Side-chain changes in a minibinder for 2'-5' RNA ligase

Target, 2'-5' RNA ligase: MRIGFAILLDDESHNFARQVELELCEKFGLCWGLRQSPHITIKTPFDTPDLRPIVNYLEELSTEISPFSIELEGFNSFEPKVLFIDVKDNPALQNLHLRILKDLQEKFQITPSQFEGPNMKFHSSIALEDTTEDKFQEAQAYLSQKKPYFKFKADTIGIFYHLGDAGWAIIRRINLNQTT

Starting binder, 69 residues: GLTREEIIKIIRDLIQEVSFAGDAPLDTESMLKVVEQYFKNNGLEEYINKEYLRKEIRKQLRKQGYPVD

Predicted starting complex, target first:
């Protein structure tokens, strides 16, 4: 099975991302974002024969990590065709990502992908499918009229599962340690 | 050496990575660059055949329901 890990957005940020994805689909035919829940990737996909050791690992890790603040601000792009909600610089996200990379390599011999490491740019993608330059520029101009800002407590790691033909589904939600 | 099935799996896995992480566009030329970099990083440069890789990338994108030009 092929899985990845991501931070789930809170309700308000999630609903905003979904509304934007629906608008991009309706207005510009950019419907890719609707195939999976809004998320901030912290571990890119890998193969595993058995989910149970991975869930046990994340449950143990989650006892050591308290919920932390994330700020979402504005839209940005990678190259002309990847649109995302931007994540402000966040040492807690970076440390969590690097801790997961180290643990997965040591415990499960899962090597980092070429996109992972100390320079990973955290973001919440809303569109990345192939389209014409004109449609992409129209979508970008539409988004430029919005100035989203959200600050939320990141408290849930989602395990995402690849559905074979399209998209990703959440199959587990792991709650971070609640402070008492 | 890599078999044809192993090359197809690499391409499919990289498309899945990009689709989840959103690090590159899901188009044939952007994915070709991603696949070529993977082969270079892993000492697999002998398997870089651009016409073959383009054809297979387009096929895998279509099979996963992504639009391709």
């Amino acid at each position: 099975m092929r899985i990845g890990f991501a931070i789930l957005l809170d309700d308000e940020s999630h609903n905003f991302a979904r509304q934007v994805e629906l608008e991009l689909c309706e207005k510009f035919g950019l419907c890719w974002g609707l195939r999976q829940s809004p998320h901030i990737t912290i571990k890119t996909p890998f193969d595993t024969p058995d989910l149970r050791p991975i869930v046990n690992y994340l449950e143990e890790l989650s006892t050591e990590i308290s919920p932390f603040s994330i700020e979402l601000e504005g839209f940005n792009s990678f190259e002309p065709k990847v649109l995302f909600i931007d994540v402000k610089d966040n040492p807690a996200l970076q440390n969590l990502h690097l801790r997961i990379l180290k643990d997965l390599q040591e415990k499960f011999q899962i090597t980092p992908s070429q996109f992972e490491g100390p320079n990973m740019k955290f973001h919440s993608s809303i569109a990345l499918e192939d389209t014409t330059e004109d449609k992409f520029q129209e979508a970008q101009a539409y988004l430029s009229q919005k100035k989203p800002y959200f600050k939320f407590k990141a408290d849930t790691i989602g395990i995402f599962y690849h559905l074979g033909d399209a998209g990703w589904a959440i199959i587990r939600r792991i709650n971070l340690n609640q402070t008492t | 050496g890599l078999t044809r099935e192993e090359i197809i799996k690499i391409i499919r896995d990289l498309i899945q990575e990009v689709s989840f992480a959103g690090d590159a566009p899901l188009d044939t030329e952007s994915m070709l660059k991603v696949v070529e970099q993977y082969f270079k990083n892993n000492g697999l440069e002998e398997y870089i055949n651009k016409e073959y890789l383009r054809k297979e990338i387009r096929k895998q994108l279509r099979k996963q329901g992504y639009p391709v030009d």

The site spans several target strands and nearby loops and helices. From the binder's first helix, F20 rests against target G4, F5, H39, T41, P45, F160 and W168. The following loop meets target H123 and L128, the second helix meets target Q114 and F115, and the tail reaches target R35 and D130.

All structures and binding effects here are computed, not measured. Each variant alters the reference, the best design so far. Target residues are always marked as such; all others are the binder's.

Is binding preserved, improved or reduced following K9N, L26Y and Y66M?

Prediction: Greatly reduced. In the reference, K9 forms a salt bridge with target D47, L26 lies against target L128, and Y66 against target W32 and R35. The variant has no reliable pose, and the three effects cannot be separated.

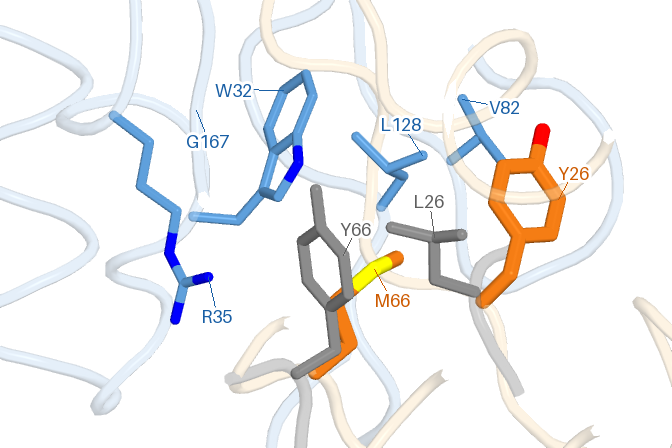
L26Y and Y66M overlaid on the reference pose near target W32, R35 and L128, with old side chains gray, new ones orange and target residues blue. The close-ups each come from a single predicted structure, whose polar contacts are dashed; the discussion ignores those that don't recur across predictions.

What happens to binding when the binder carries K63H and Q64Y?

Prediction: Binding probably deteriorates sharply. In the third helix, K63 only grazes target D165, while Q64 has a backbone hydrogen bond with target R35. The variant cannot be placed with confidence, which these modest contacts do not explain.

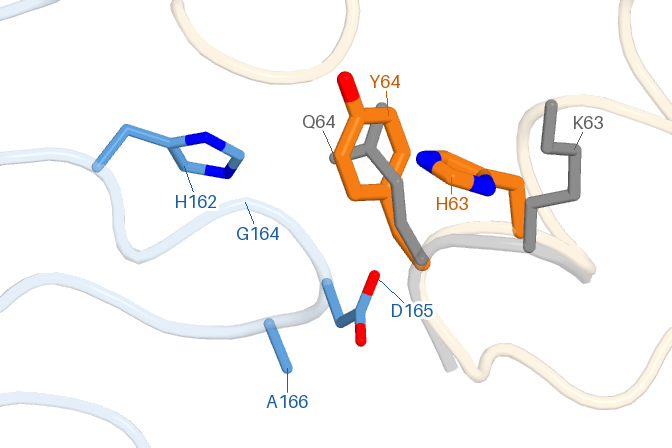
K63H and Q64Y overlaid on the reference pose near target H162 and D165.

How does predicted affinity respond to E17K and G22N?

Prediction: Affinity falls steeply. E17 sits against target T44, P45 and F115 and hydrogen-bonds to target S113; loop residue G22 has a backbone hydrogen bond with target H123. No dependable pose emerges, perhaps because the charge is reversed or asparagine crowds the loop.

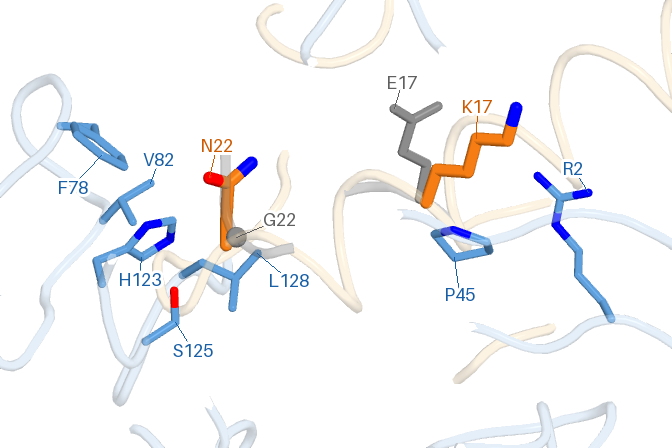
E17K and G22N overlaid on the reference pose near target P45 and H123.

Do Q16I and D23I strengthen the binder's hold on the target?

Prediction: Yes, binding strengthens, and this variant becomes the reference. In the first helix, I16 gives up glutamine's hydrogen bonds to target R2 and H162 but still touches both, adding target P45 and W168. Loop residue I23 meets target F115 as aspartate does, and a nonpolar group may suit that ring better. E17 and G22 gain hydrogen bonds to target T44 and S125, respectively, while S19 loses one to target W168. Neither change can be credited alone.

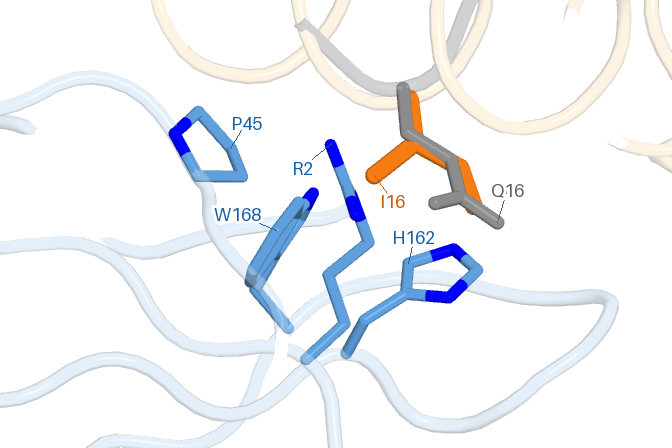
Q16I beside target R2, P45, H162 and W168.

What is the expected binding outcome of V18F, G65Q and P67R?

Prediction: Probably much diminished binding. V18 leans on target F115, G65 has a backbone hydrogen bond with target R35, and P67 hardly reaches target D130. All three replacements are larger, so crowding is plausible, but the model yields no trustworthy pose to check.

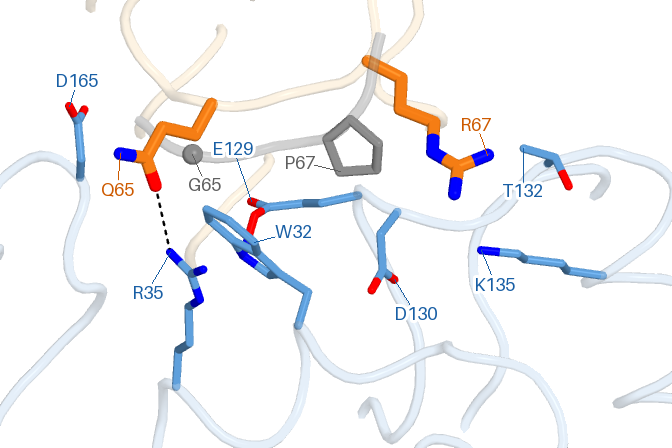
G65Q and P67R near target W32, R35, E129 and D130.

Is binding preserved, improved or reduced following F20Y, A21V and V34I?

Prediction: Greatly reduced. Y20 lacks phenylalanine's contacts with target G4, F5 and H39 and its backbone hydrogen bonds with target H39 and T41. V21 touches target T44 instead of T41, and G22 loses its bond to target H123. I34 stays against target F115 but drops the bond to target Q114. Added bulk may unseat the end of the first helix.

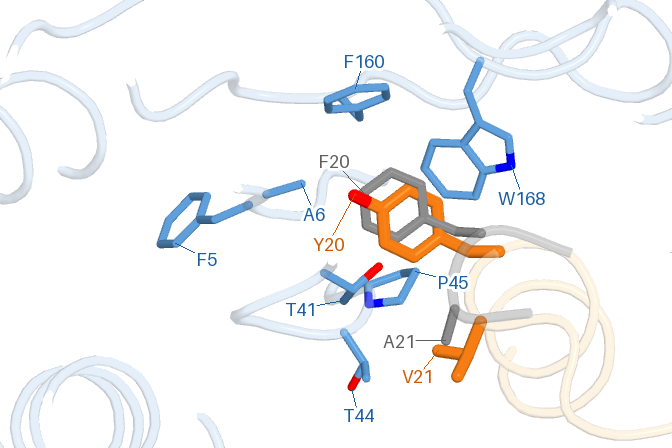
F20Y and A21V among target F5, T41, T44, F160 and W168.

What happens to binding when the binder carries D13L, F20Y and Y66E?

Prediction: Binding probably deteriorates severely. Leucine cannot keep D13's salt bridge to target R2, and glutamate removes the ring lying against target W32 and R35. No convincing pose results. F20Y again accompanies a large loss, making it suspect, though it is not isolated.

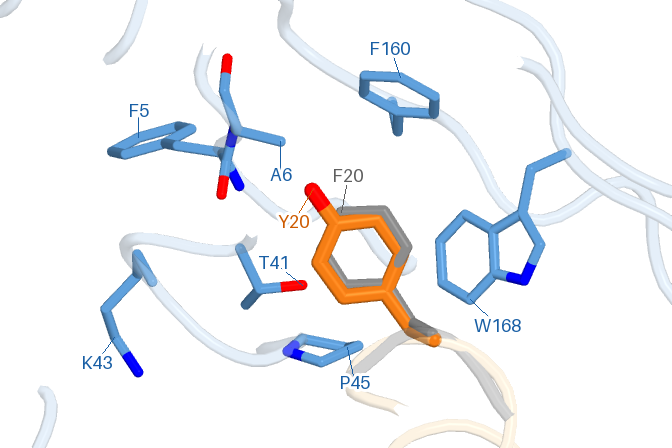
F20Y overlaid on the reference pose near target F5, T41, F160 and W168.

How does predicted affinity respond to R12K and D69Y?

Prediction: Affinity holds about steady, and the reference stays. Neither residue at position 12 makes lasting contact. Terminal Y69 replaces a like-charge encounter with target D130 by a backbone hydrogen bond, and touches target D130 and T131. Y66 meanwhile loses target R35, possibly offsetting any benefit.

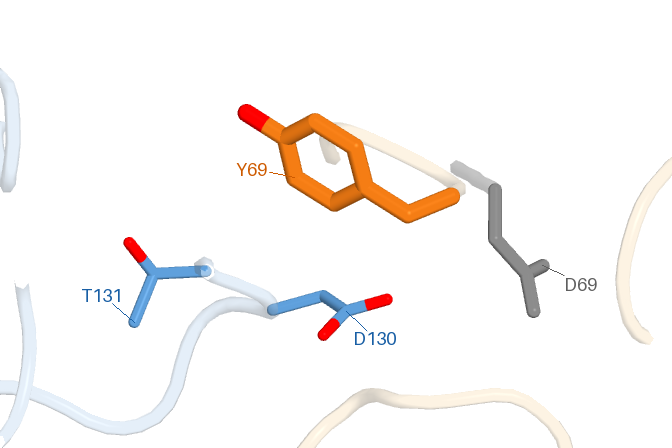
D69Y beside target D130 and T131.

Do F20W and D27P strengthen the binder's hold?

Prediction: No, binding gets far weaker. Tryptophan may be too large for F20's pocket, while proline removes D27's salt bridge to target K81 and restricts the loop. Without a reliable pose, either could be responsible.

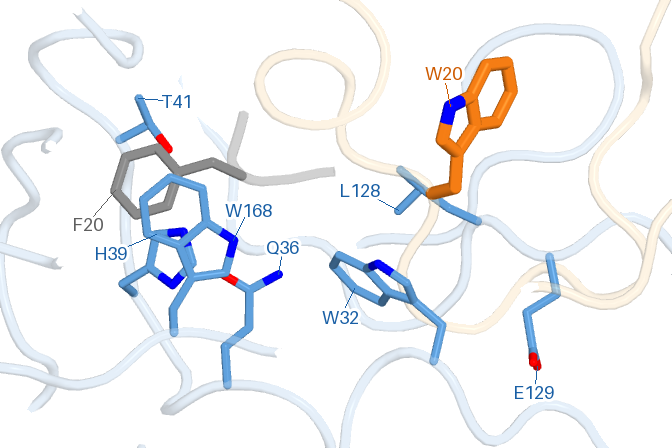
F20W overlaid on the reference pose near target H39, T41 and W168.

What is the expected binding outcome of I16N and D69N?

Prediction: Probably unchanged binding, so neither is kept. N16 loses target P45 and W168 but hydrogen-bonds to target H162. N69 swaps a like-charge encounter with target D130 for a hydrogen bond. Position 16 apparently need not be nonpolar, at least in this pairing.

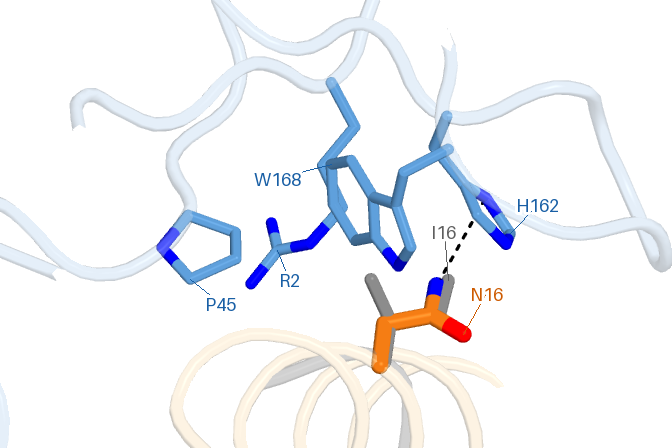
I16N beside target R2, P45, H162 and W168.

Is binding preserved, improved or reduced following I16F and S19D?

Prediction: Reduced. F16 loses isoleucine's contact with target P45, while D19 keeps serine's bonds to target W32 and Q36 and adds one to target W168. Q64 and Y66 both lose contacts with target R35. The bulky ring may shift the binder, although the changes are not separated here.

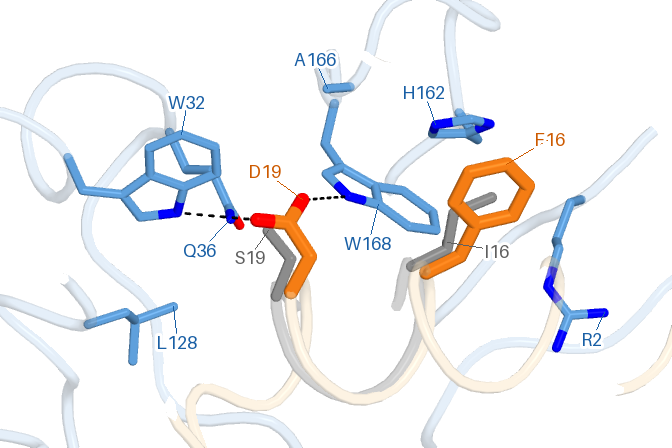
I16F and S19D near target R2, W32, H162 and W168.

What happens to binding when the binder carries R12T and Q64D?

Prediction: Binding probably stays level, and the reference stands. Position 12 again has no steady partner. D64 retains the backbone hydrogen bond with target R35, and its approach to the similarly charged target D165 carries no evident cost.

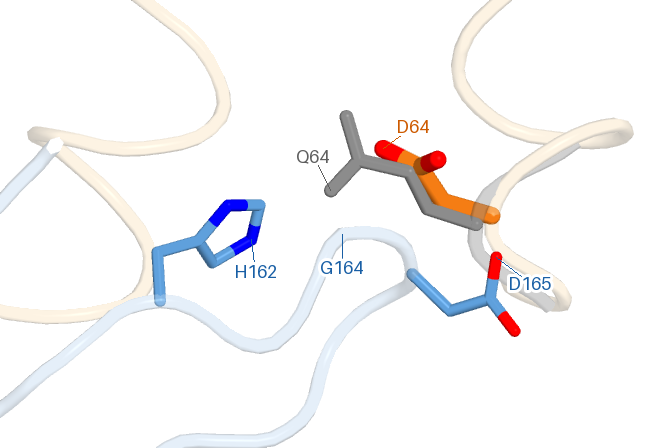
Q64D near target H162, G164 and D165.

How does predicted affinity respond to V18Y and A21S?

Prediction: Affinity falls sharply. V18 contacts target F115, and A21 nestles against target T41 with a backbone hydrogen bond to target H123. The variant's placement is uncertain; larger, more polar side chains may fit these spots poorly.

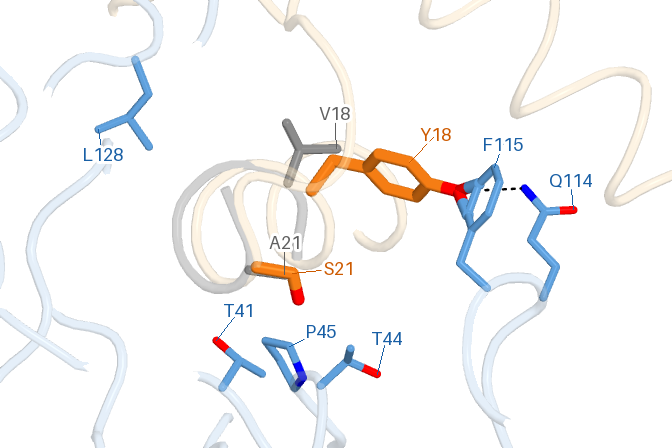
V18Y and A21S near target T41, T44 and F115.

Do S19D and P67K strengthen the binder's hold?

Prediction: Yes, binding strengthens, and both changes enter the reference. D19 again adds a hydrogen bond to target W168 alongside that to target W32; a carboxylate can accept from both tryptophan NH groups. K67, like proline, only skims target D130. Some contacts lapse, including P25 with target V82 and L26's backbone bond with target L128. The contacts suggest D19 helps and point to I16F in the earlier loss, without isolating either.

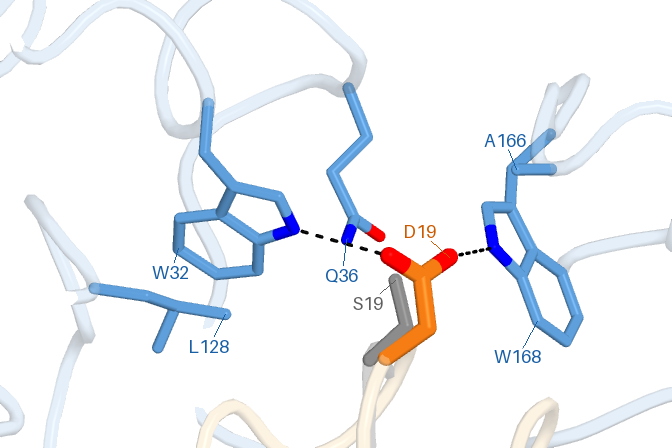
S19D beside target W32, Q36 and W168.

What is the expected binding outcome of P25G, R62K and Y66F?

Prediction: Probably improved binding, and all three carry forward. F66 settles against target R35 and E129, whereas the reference tyrosine only brushes target W32 and R35. G25 largely gives up proline's contact with target K81, and position 62 has no steady partner either way. D19 and Y38 gain hydrogen bonds with target Q36 and Q114, respectively. A more flexible loop or a better seated tail could be responsible.

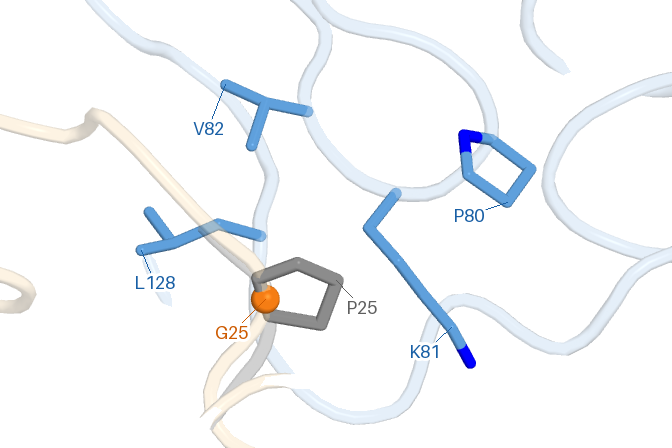
P25G near target K81, V82 and L128.

Is binding preserved, improved or reduced following D13V, A21Q and G22S?

Prediction: Greatly reduced. Valine removes the salt bridge to target R2. The other changes enlarge A21, beside target T41, and G22, which has backbone hydrogen bonds with target H123 and S125. Crowding is plausible, but no secure pose confirms it.

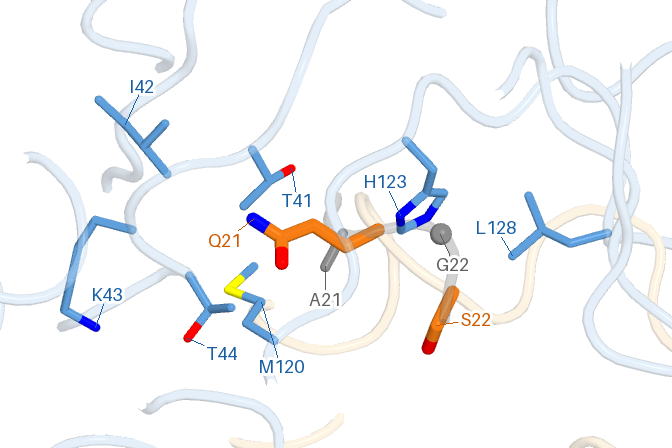
A21Q and G22S overlaid on the reference pose near target T41 and H123.

The best design carries Q16I, S19D, D23I, P25G, R62K, Y66F and P67K. Its interface is modelled with confidence, and it is predicted to bind far better than the start.

Final binder: GLTREEIIKIIRDLIIEVDFAGIAGLDTESMLKVVEQYFKNNGLEEYINKEYLRKEIRKQLKKQGFKVD

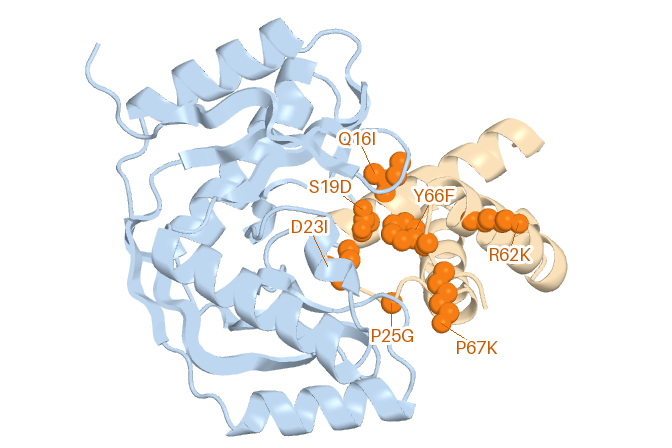
The final complex, target pale blue and binder pale orange, with side chains that differ from the start as orange spheres.

The predictions favor an interface built on the first helix and following loop: phenylalanine at 20, small residues at 21 and 22, and valine at 18. Acidic D13 pairs with target R2, E17 bonds to target T44 and S113, and D19 to target W32 and W168. Isoleucine suits 16 and 23, though asparagine appears tolerable at 16. In the tail, F66 lies against target R35, and K67 forms a salt bridge with target D130 in the final model. Positions 12 and 69 look permissive. Because the changes come in groups, the cautions are inferences: avoid enlarging 20, 21 or 22, placing aromatic rings at 16 or 18, or removing the acids at 13 and 17.